Engineer: A tyrosine at the start of a helix marks this site, with a proline on each side and several arginines nearby. The target is an ArsR family transcriptional regulator from Thermoprotei, possibly one domain of it, and the binder is an antibody Fv.

The target sequence is: MRVLGKVERLRILALLRRRPMYVSEIARMLGMPYPLVHLHLKAMERVGLVESRYEMVTGARPHVRRYYRARDFRIVITPDLIARLAGGEGGEG

The starting heavy (HC) and light (LC) chains, each numbered sequentially, are: VH: EVQLVESGGGLVQPGRSLTLSCGASGFTFSDYDMHWVRQAPGKGLEWVSGIVASGRKTGYADSVKGRFIISRDNAKNSLYLHMRSLTAEDTALYYCAKEFGGDSDEDDDDAYWGQGTLVTVSS VL: QSVLTQPPSVSAAPGQKVAISCSGSTSKTGDQIFSWYQQFPGTAPKLLLYDEDLHASGIPDRFSGSKSGTSATLGITGLQTGDEAVYFCSTWDVNGGRWLFGGGTKLTVL

The predicted pose of the binder on its target:
Amino acid sequence: MRVLGKVERLRILALLRRRPMYVSEIARMLGMPYPLVHLHLKAMERVGLVESRYEMVTGARPHVRRYYRARDFRIVITPDLIARLAGGEGGEG
Amino acid sequence: EVQLVESGGGLVQPGRSLTLSCGASGFTFSDYDMHWVRQAPGKGLEWVSGIVASGRKTGYADSVKGRFIISRDNAKNSLYLHMRSLTAEDTALYYCAKEFGGDSDEDDDDAYWGQGTLVTVSS
Amino acid sequence: QSVLTQPPSVSAAPGQKVAISCSGSTSKTGDQIFSWYQQFPGTAPKLLLYDEDLHASGIPDRFSGSKSGTSATLGITGLQTGDEAVYFCSTWDVNGGRWLFGGGTKLTVL
């Protein structure tokens, strides 16, 4: 739940709902610094909200590129969950 | 091959202004965030300013905020640093730096720094 | 506010190994990513490692990295006289919206 307390993370997840994307693509679409997007994706990957895969990109210059996608997840927000989260440290960006 | 060439440095008196330029080639300039980083003689590295790939968002170190303006021209593959109200503390070698993408195994996706342009602020 | 602390210098003989530490936090949750740069006298810094342990292009395996909490470590094994340089760590400071650099560690190979 604390992982989703950042608006930027919700915006990233909304983009990844459309299709898989690579980090600098997400950064450009959201107008965010690359390192900030990178940090958000790493944090969400750690808790299983997103996943990444390396894919071969074919064409004039074949290369390997890392794509992120949103995983299927469901979070149930209850008063008990809110109380547990309020007892800990606040989130950070 | 990635190339970043800084220019516009020189000797200036305190209180004056100077504009640094950085010409980029060997990568898709408009895809990457860009930064200015400086190094005073015999000292460490200090991040000065950054600008996102689109140019929509900029950032500044507290020591230069209000005096320096970063900009980019994606059509000309160029990065700029407009410096006003210079002081002796601004004396440094100024590097143009490309952010890494981290997305691919290509060499042009790595962070890269130019050789710098020297700014000396002295009366 | 945020500071990355590195020892000012380290030294070891050729063929030996060293570890260079970098400590400081910009995040309460430990969401912090470190990079390492090498700088020879009179040259621009060159990226060695990103994401704590991933090599930049062309960097040999004897350079390695790790992270524990708010600390990162650069390891260099099989030291060569050509490794004498200043080594900087860096991290993105989320609160300030900026890159931070450590003060640098001068490696001497005797």

Analyst: Every structure and outcome here comes from computational prediction, with nothing measured in an assay. Residues marked HC or LC belong to the binder, and the others to the target.

Engineer: Would the HC V52I variant bind less well than the starting design?

Analyst: No, it is predicted to bind better. In CDR-H2, valine touches P33, while the longer isoleucine also reaches G31, and HC K57 gains a hydrogen bond to the G31 backbone. Fuller coverage of this loop probably helps. This becomes the parent sequence.

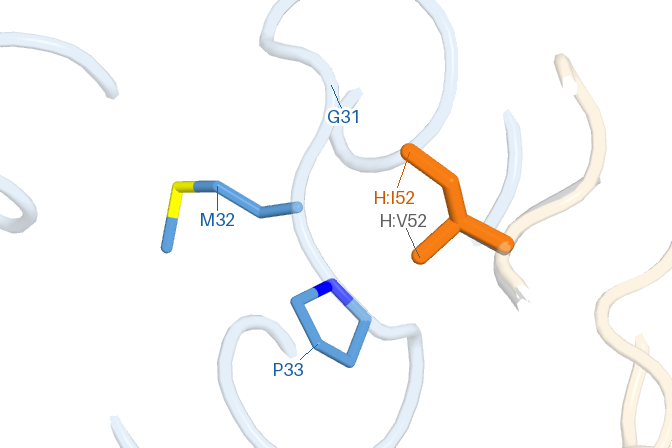
HC V52I beside target G31, M32 and P33, with the old side chain gray, the new one orange and target residues blue. Dashes in these pictures mark polar contacts in a single prediction; only those that persist from model to model count as bonds in the text.

Engineer: Does HC G101D + LC D31E show enhanced affinity over the parent sequence?

Analyst: Yes, predicted affinity is enhanced. In CDR-H3, HC G101 hydrogen-bonds to S24 through its backbone; aspartate instead bonds to Y34 and forms a salt bridge with R65. In CDR-L1, glutamate trades a salt bridge with R46 for one with R9 and touches A43. Acids suit these basic surroundings, though neither edit can take sole credit. Both carry forward.

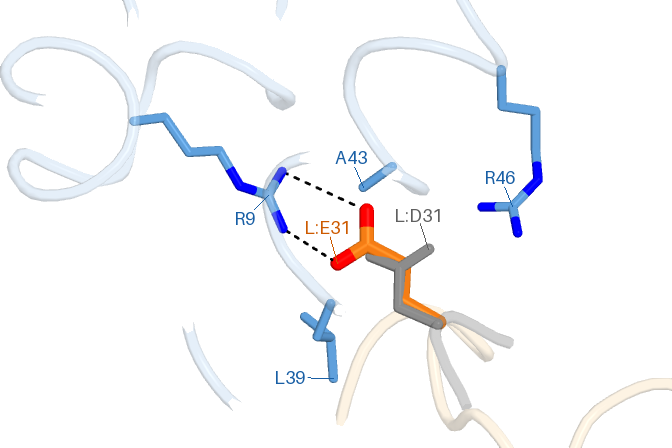
LC D31E with target R9, L39, A43 and R46.

Engineer: What happens to affinity when LC V94L is introduced?

Analyst: It holds steady in the model. Leucine keeps this CDR-L3 position's contacts with L36 and L39 and adds K6 and H40. However, LC W92 loses P33 and LC W99 loses P35, which may cancel the gain. The parent sequence keeps valine.

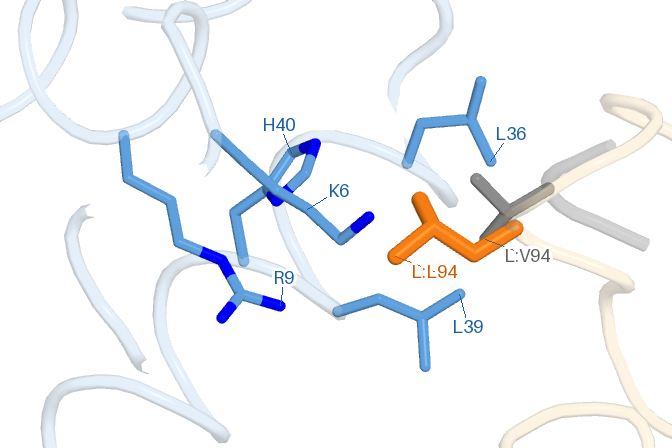
LC V94L with target K6, R9, L36, L39 and H40.

Engineer: Would HC D33E + HC R56T bind less well?

Analyst: Yes, the prediction is weaker. Glutamate in CDR-H1 retains the hydrogen bond to the Y34 backbone and adds contact with P33 and Y34, but HC I52 loses P33. The longer acid may crowd its neighbor. HC position 56 has no lasting contact either way, though an indirect effect remains possible. Neither edit is kept.

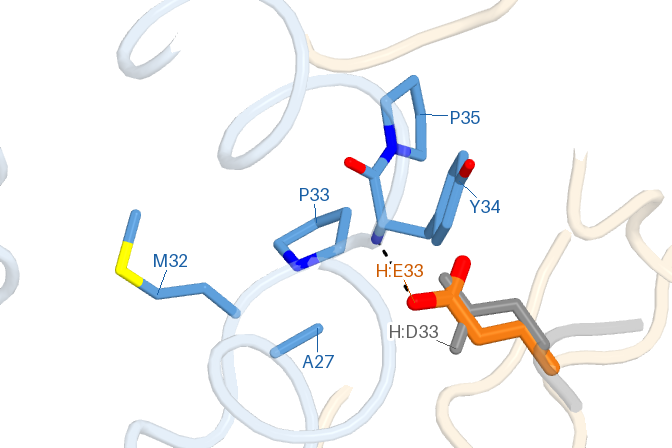
HC D33E with target M32, P33, Y34 and P35.

Engineer: Does HC F100L + LC E31A enhance affinity?

Analyst: No, computed affinity is greatly diminished. Leucine in CDR-H3 rests against Y34, which phenylalanine only grazes, but HC D101 loses its hold on that ring. Alanine gives up both the R9 salt bridge and the A43 contact. Losing the charge pair is a plausible cause, although the edits are not separated. Both are dropped.

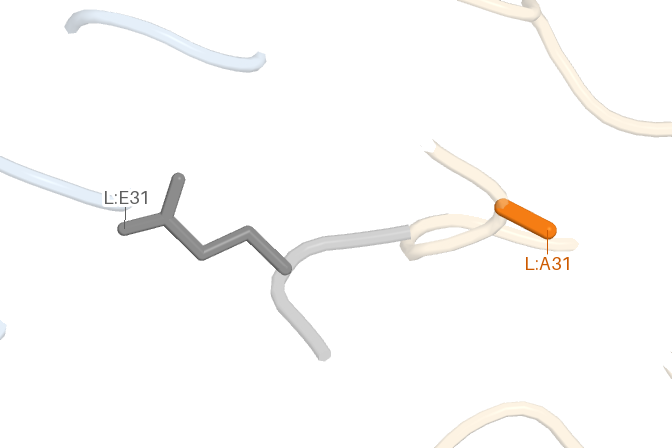
LC E31A, with the old binder overlaid on the new pose and no target residue near enough to draw.

Engineer: What does HC T28S do to affinity?

Analyst: Predicted affinity stays level. This CDR-H1 threonine only brushes R61, and serine makes no stable contact, so the lost methyl group seems to contribute little. The parent sequence stands.

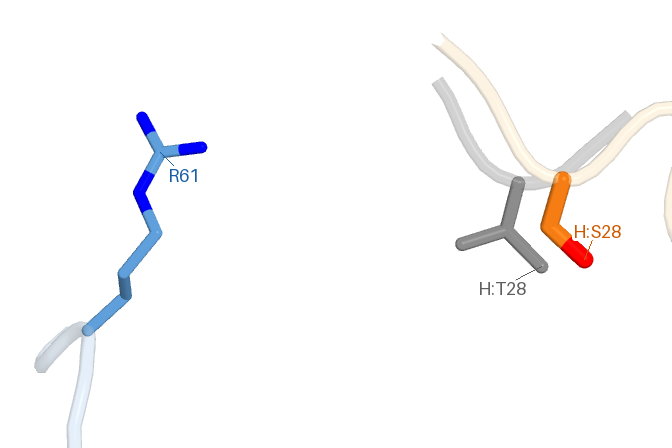
HC T28S near target R61.

Engineer: Would HC G102P + HC D109A bind less well?

Analyst: Yes, far less well in the model. Both sit in CDR-H3, where the original residues make little direct contact. Proline meets Y34 and bonds to R61 through its backbone, and alanine touches R61. But the pose shifts, and HC D33 and HC D101 lose their hydrogen bonds with Y34. Proline's rigidity may distort the loop, and removing an acid may also matter. Neither stays.

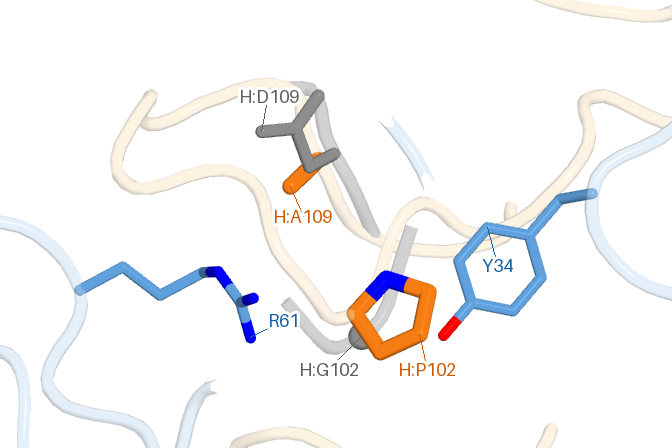
HC G102P + HC D109A with target Y34 and R61, the old binder overlaid on the new pose.

Engineer: Does HC E106R + LC W99Y show enhanced affinity?

Analyst: Yes, it is predicted to be enhanced. Arginine in CDR-H3 keeps the H63 contact but replaces a salt bridge to R65 with positive charge near R61 and R65, which would normally repel. Tyrosine in CDR-L3 lies against P35, as tryptophan does. HC D101 gains a hydrogen bond to S24, but the contacts do not clearly explain the improvement. Both edits join the parent sequence.

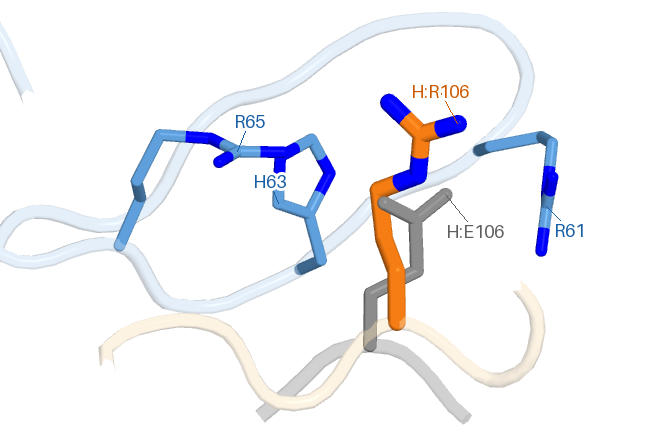
HC E106R with target R61, H63 and R65.

Engineer: What happens when LC E31D restores the original aspartate?

Analyst: Modelled affinity holds steady. Aspartate keeps the R9 salt bridge, adds one with R46 and touches L39 in place of A43. Either acid appears to serve, which hints that HC G101D drives the earlier paired gain, albeit in a different background. Glutamate stays.

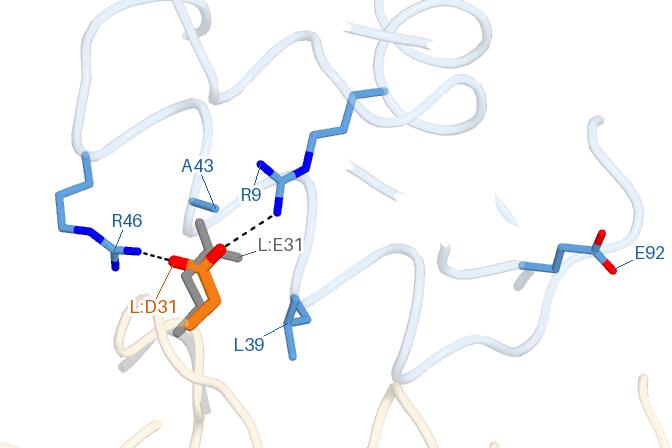
LC E31D with target R9, L39, A43 and R46.

Engineer: Would HC K57S + LC T29K bind less well?

Analyst: No, it is expected to bind about as well. Serine in CDR-H2 loses the lysine's hydrogen bond to the G31 backbone, and LC position 29 has no steady partner before or after. That bond looks dispensable. The parent sequence is unchanged.

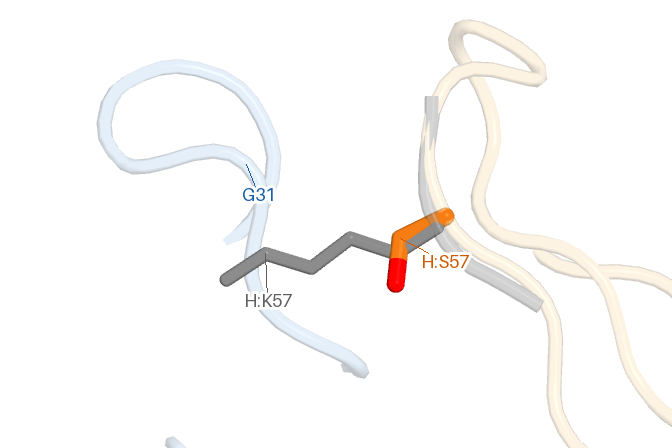
HC K57S near target G31.

Engineer: Does HC D101Q + LC E31D enhance affinity?

Analyst: No, predicted affinity is comparable. Glutamine loses the R65 salt bridge and the hydrogen bond to Y34, but still bonds to S24 and lies against both S24 and Y34. LC D31 again pairs with R9 and R46. Since that edit is neutral alone, HC position 101 probably does not need a charge. Neither edit is adopted.

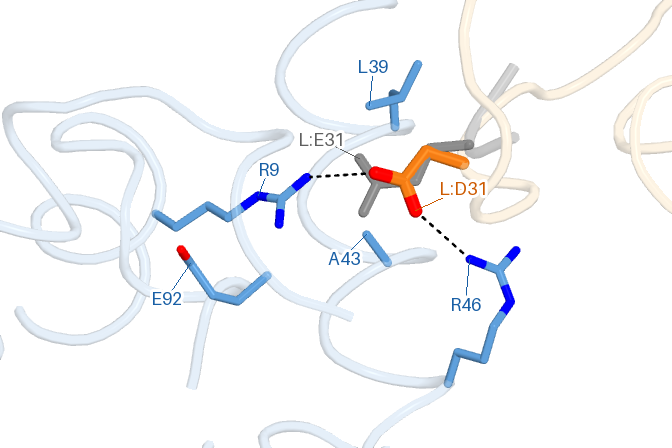
LC E31D, from the paired variant, with target R9, L39, A43 and R46.

Engineer: What happens to affinity with HC E99D + LC Y99F?

Analyst: It falls sharply in the prediction. HC E99, in CDR-H3, rests against Y34, whereas the shorter aspartate scarcely reaches Y34 or P35. Phenylalanine keeps the P35 contact but lacks tyrosine's hydroxyl. Lost reach toward Y34 is the more visible explanation, though either edit could contribute. Both are discarded.

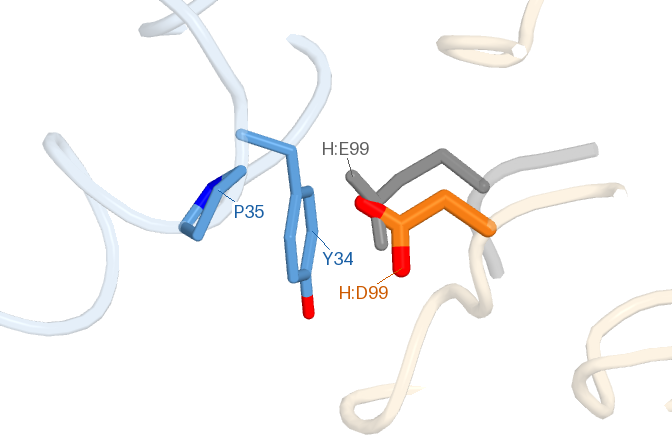
HC E99D with target Y34 and P35.

Engineer: Would HC I52E + LC I33Y bind less well?

Analyst: Yes, predicted binding is much weaker. Glutamate keeps G31 but loses P33, bringing charge to a spot that isoleucine covers with hydrocarbon. In CDR-L1, LC I33 fits against H38, L39 and K42, while the bulkier tyrosine reaches only K42. Both edits shed nonpolar contact, which likely explains the drop. Both isoleucines stay.

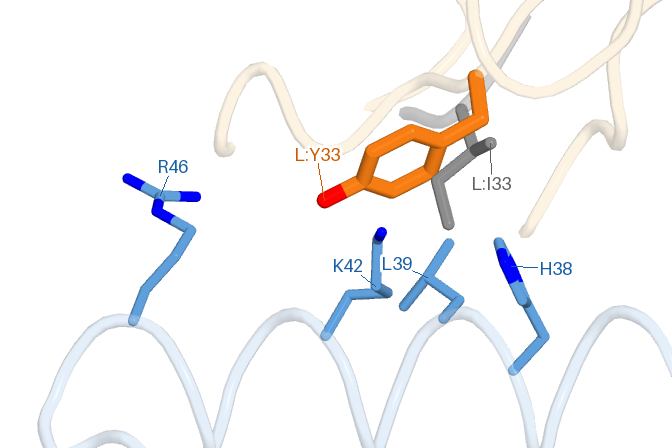
LC I33Y with target H38, L39, K42 and R46.

Engineer: Does LC K28P + LC Y50F show enhanced affinity?

Analyst: No, the computed result is comparable. LC position 28 has no steady contact in either form. At framework position LC 50, phenylalanine meets Y34, P35 and H38, where tyrosine has no regular partner. Meanwhile HC D101 loses its bond to Y34 and LC I33 loses K42, so gains and losses may balance. The parent sequence remains.

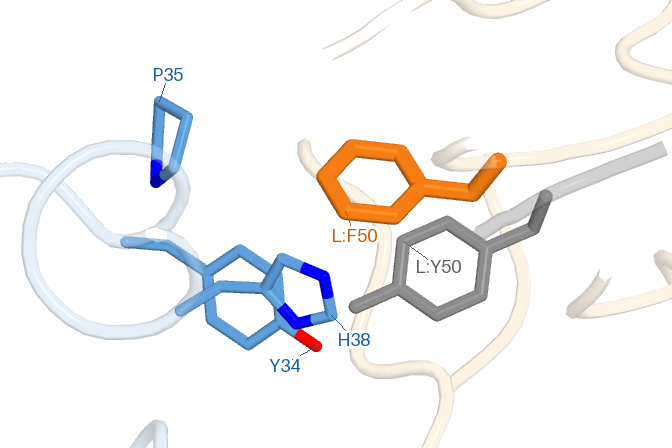
LC Y50F with target Y34, P35 and H38.

Engineer: What does HC R106L do to affinity?

Analyst: It holds steady in the model. Leucine keeps H63, touches R61 and removes the like charge near R61 and R65. Positive charge thus seems neither needed nor very costly here, and contact with H63 is the common feature. Arginine stays.

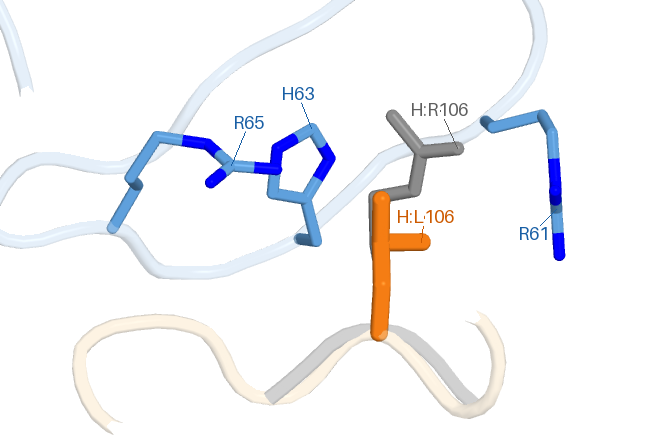
HC R106L with target R61, H63 and R65.

Engineer: Would HC K57T + HC E99P bind less well?

Analyst: Yes, far less well by prediction. Threonine loses the hydrogen bond to G31 and only skims it, while proline loses the Y34 contact altogether. Because the variant with HC K57S tolerates losing that bond, HC E99P is the likelier cause, in line with the variant containing HC E99D. Neither edit is kept.

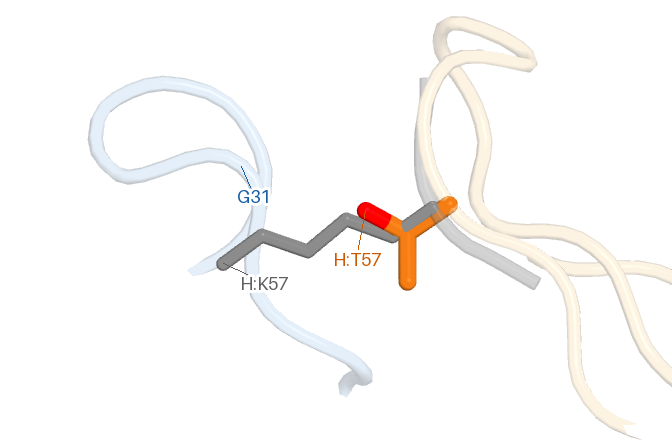
HC K57T near target G31.

Engineer: Does HC D101Y enhance affinity?

Analyst: Yes, modelled affinity is enhanced. Tyrosine gives up the aspartate's hydrogen bonds and R65 salt bridge and lies against S24 and Y34. HC G102 gains a backbone hydrogen bond to Y34, and HC D103 gains Y22 and a bond to the V23 backbone. A broad ring probably fills this space better than aspartate or glutamine. It carries forward.

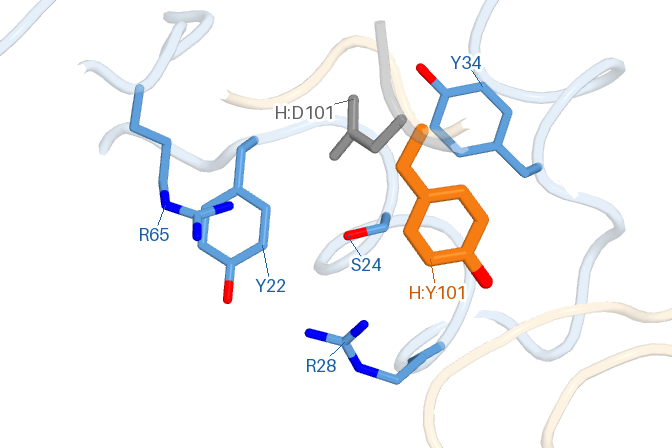
HC D101Y with target Y22, S24, R28, Y34 and R65.

Engineer: What happens to affinity with HC D103V?

Analyst: Predicted affinity falls steeply. This CDR-H3 aspartate hydrogen-bonds to the V23 and S24 backbone and the S24 side chain, and pairs backbone to backbone with R66. Valine's side chain cannot accept hydrogen bonds, and it touches only R28. The pose shifts and HC D105 loses its backbone pairing with V64, suggesting that the aspartate anchors the loop. The edit is dropped.

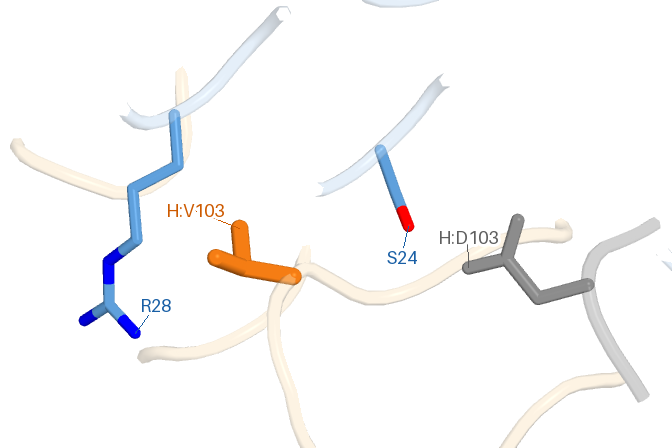
HC D103V with target S24 and R28, the old binder overlaid on the new pose.

Engineer: Which design comes out best overall?

Analyst: It is HC V52I + HC G101Y + HC E106R + LC D31E + LC W99Y, predicted to bind far better than the start, with a confidently modelled interface.

Its sequence is: VH: EVQLVESGGGLVQPGRSLTLSCGASGFTFSDYDMHWVRQAPGKGLEWVSGIIASGRKTGYADSVKGRFIISRDNAKNSLYLHMRSLTAEDTALYYCAKEFYGDSDRDDDDAYWGQGTLVTVSS VL: QSVLTQPPSVSAAPGQKVAISCSGSTSKTGEQIFSWYQQFPGTAPKLLLYDEDLHASGIPDRFSGSKSGTSATLGITGLQTGDEAVYFCSTWDVNGGRYLFGGGTKLTVL

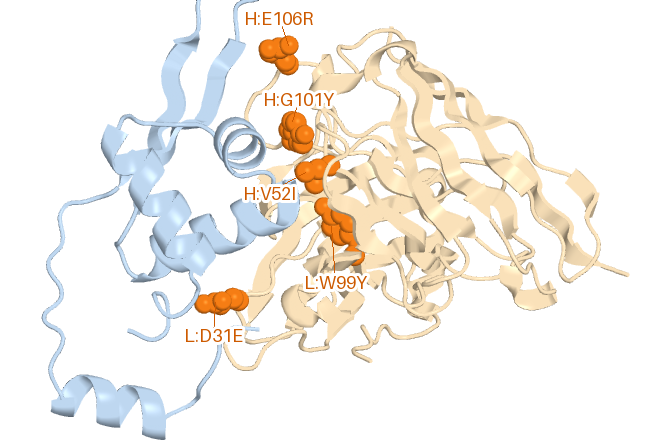
The whole final complex, with the target pale blue, the binder pale orange and side chains that differ from the start as orange spheres.

Engineer: So what does this target want from a binder?

Analyst: The predictions favor surrounding Y34, with tyrosine at HC 101, glutamate's reach at HC 99 and aspartate at HC 33 bonding to its backbone. They favor aspartate at HC 103 for V23 and S24, with HC D105 paired along the strand at V64. Isoleucine suits HC 52 over G31 and P33, and LC 33 against H38, L39 and K42. LC 31 takes either acid near R9, and LC Y99 covers P35, while HC 28, 57 and 106 and LC 94 allow some variation.

The predictions argue most directly against replacing the HC 103 aspartate with valine. Paired edits also warn against prolines at HC 99 or 102, shortening HC 99, lengthening HC 33, removing the LC 31 acid, and putting charge at HC 52 or bulk at LC 33. Even on this arginine-rich surface, close fit and backbone hydrogen bonds appear to count for more than extra salt bridges.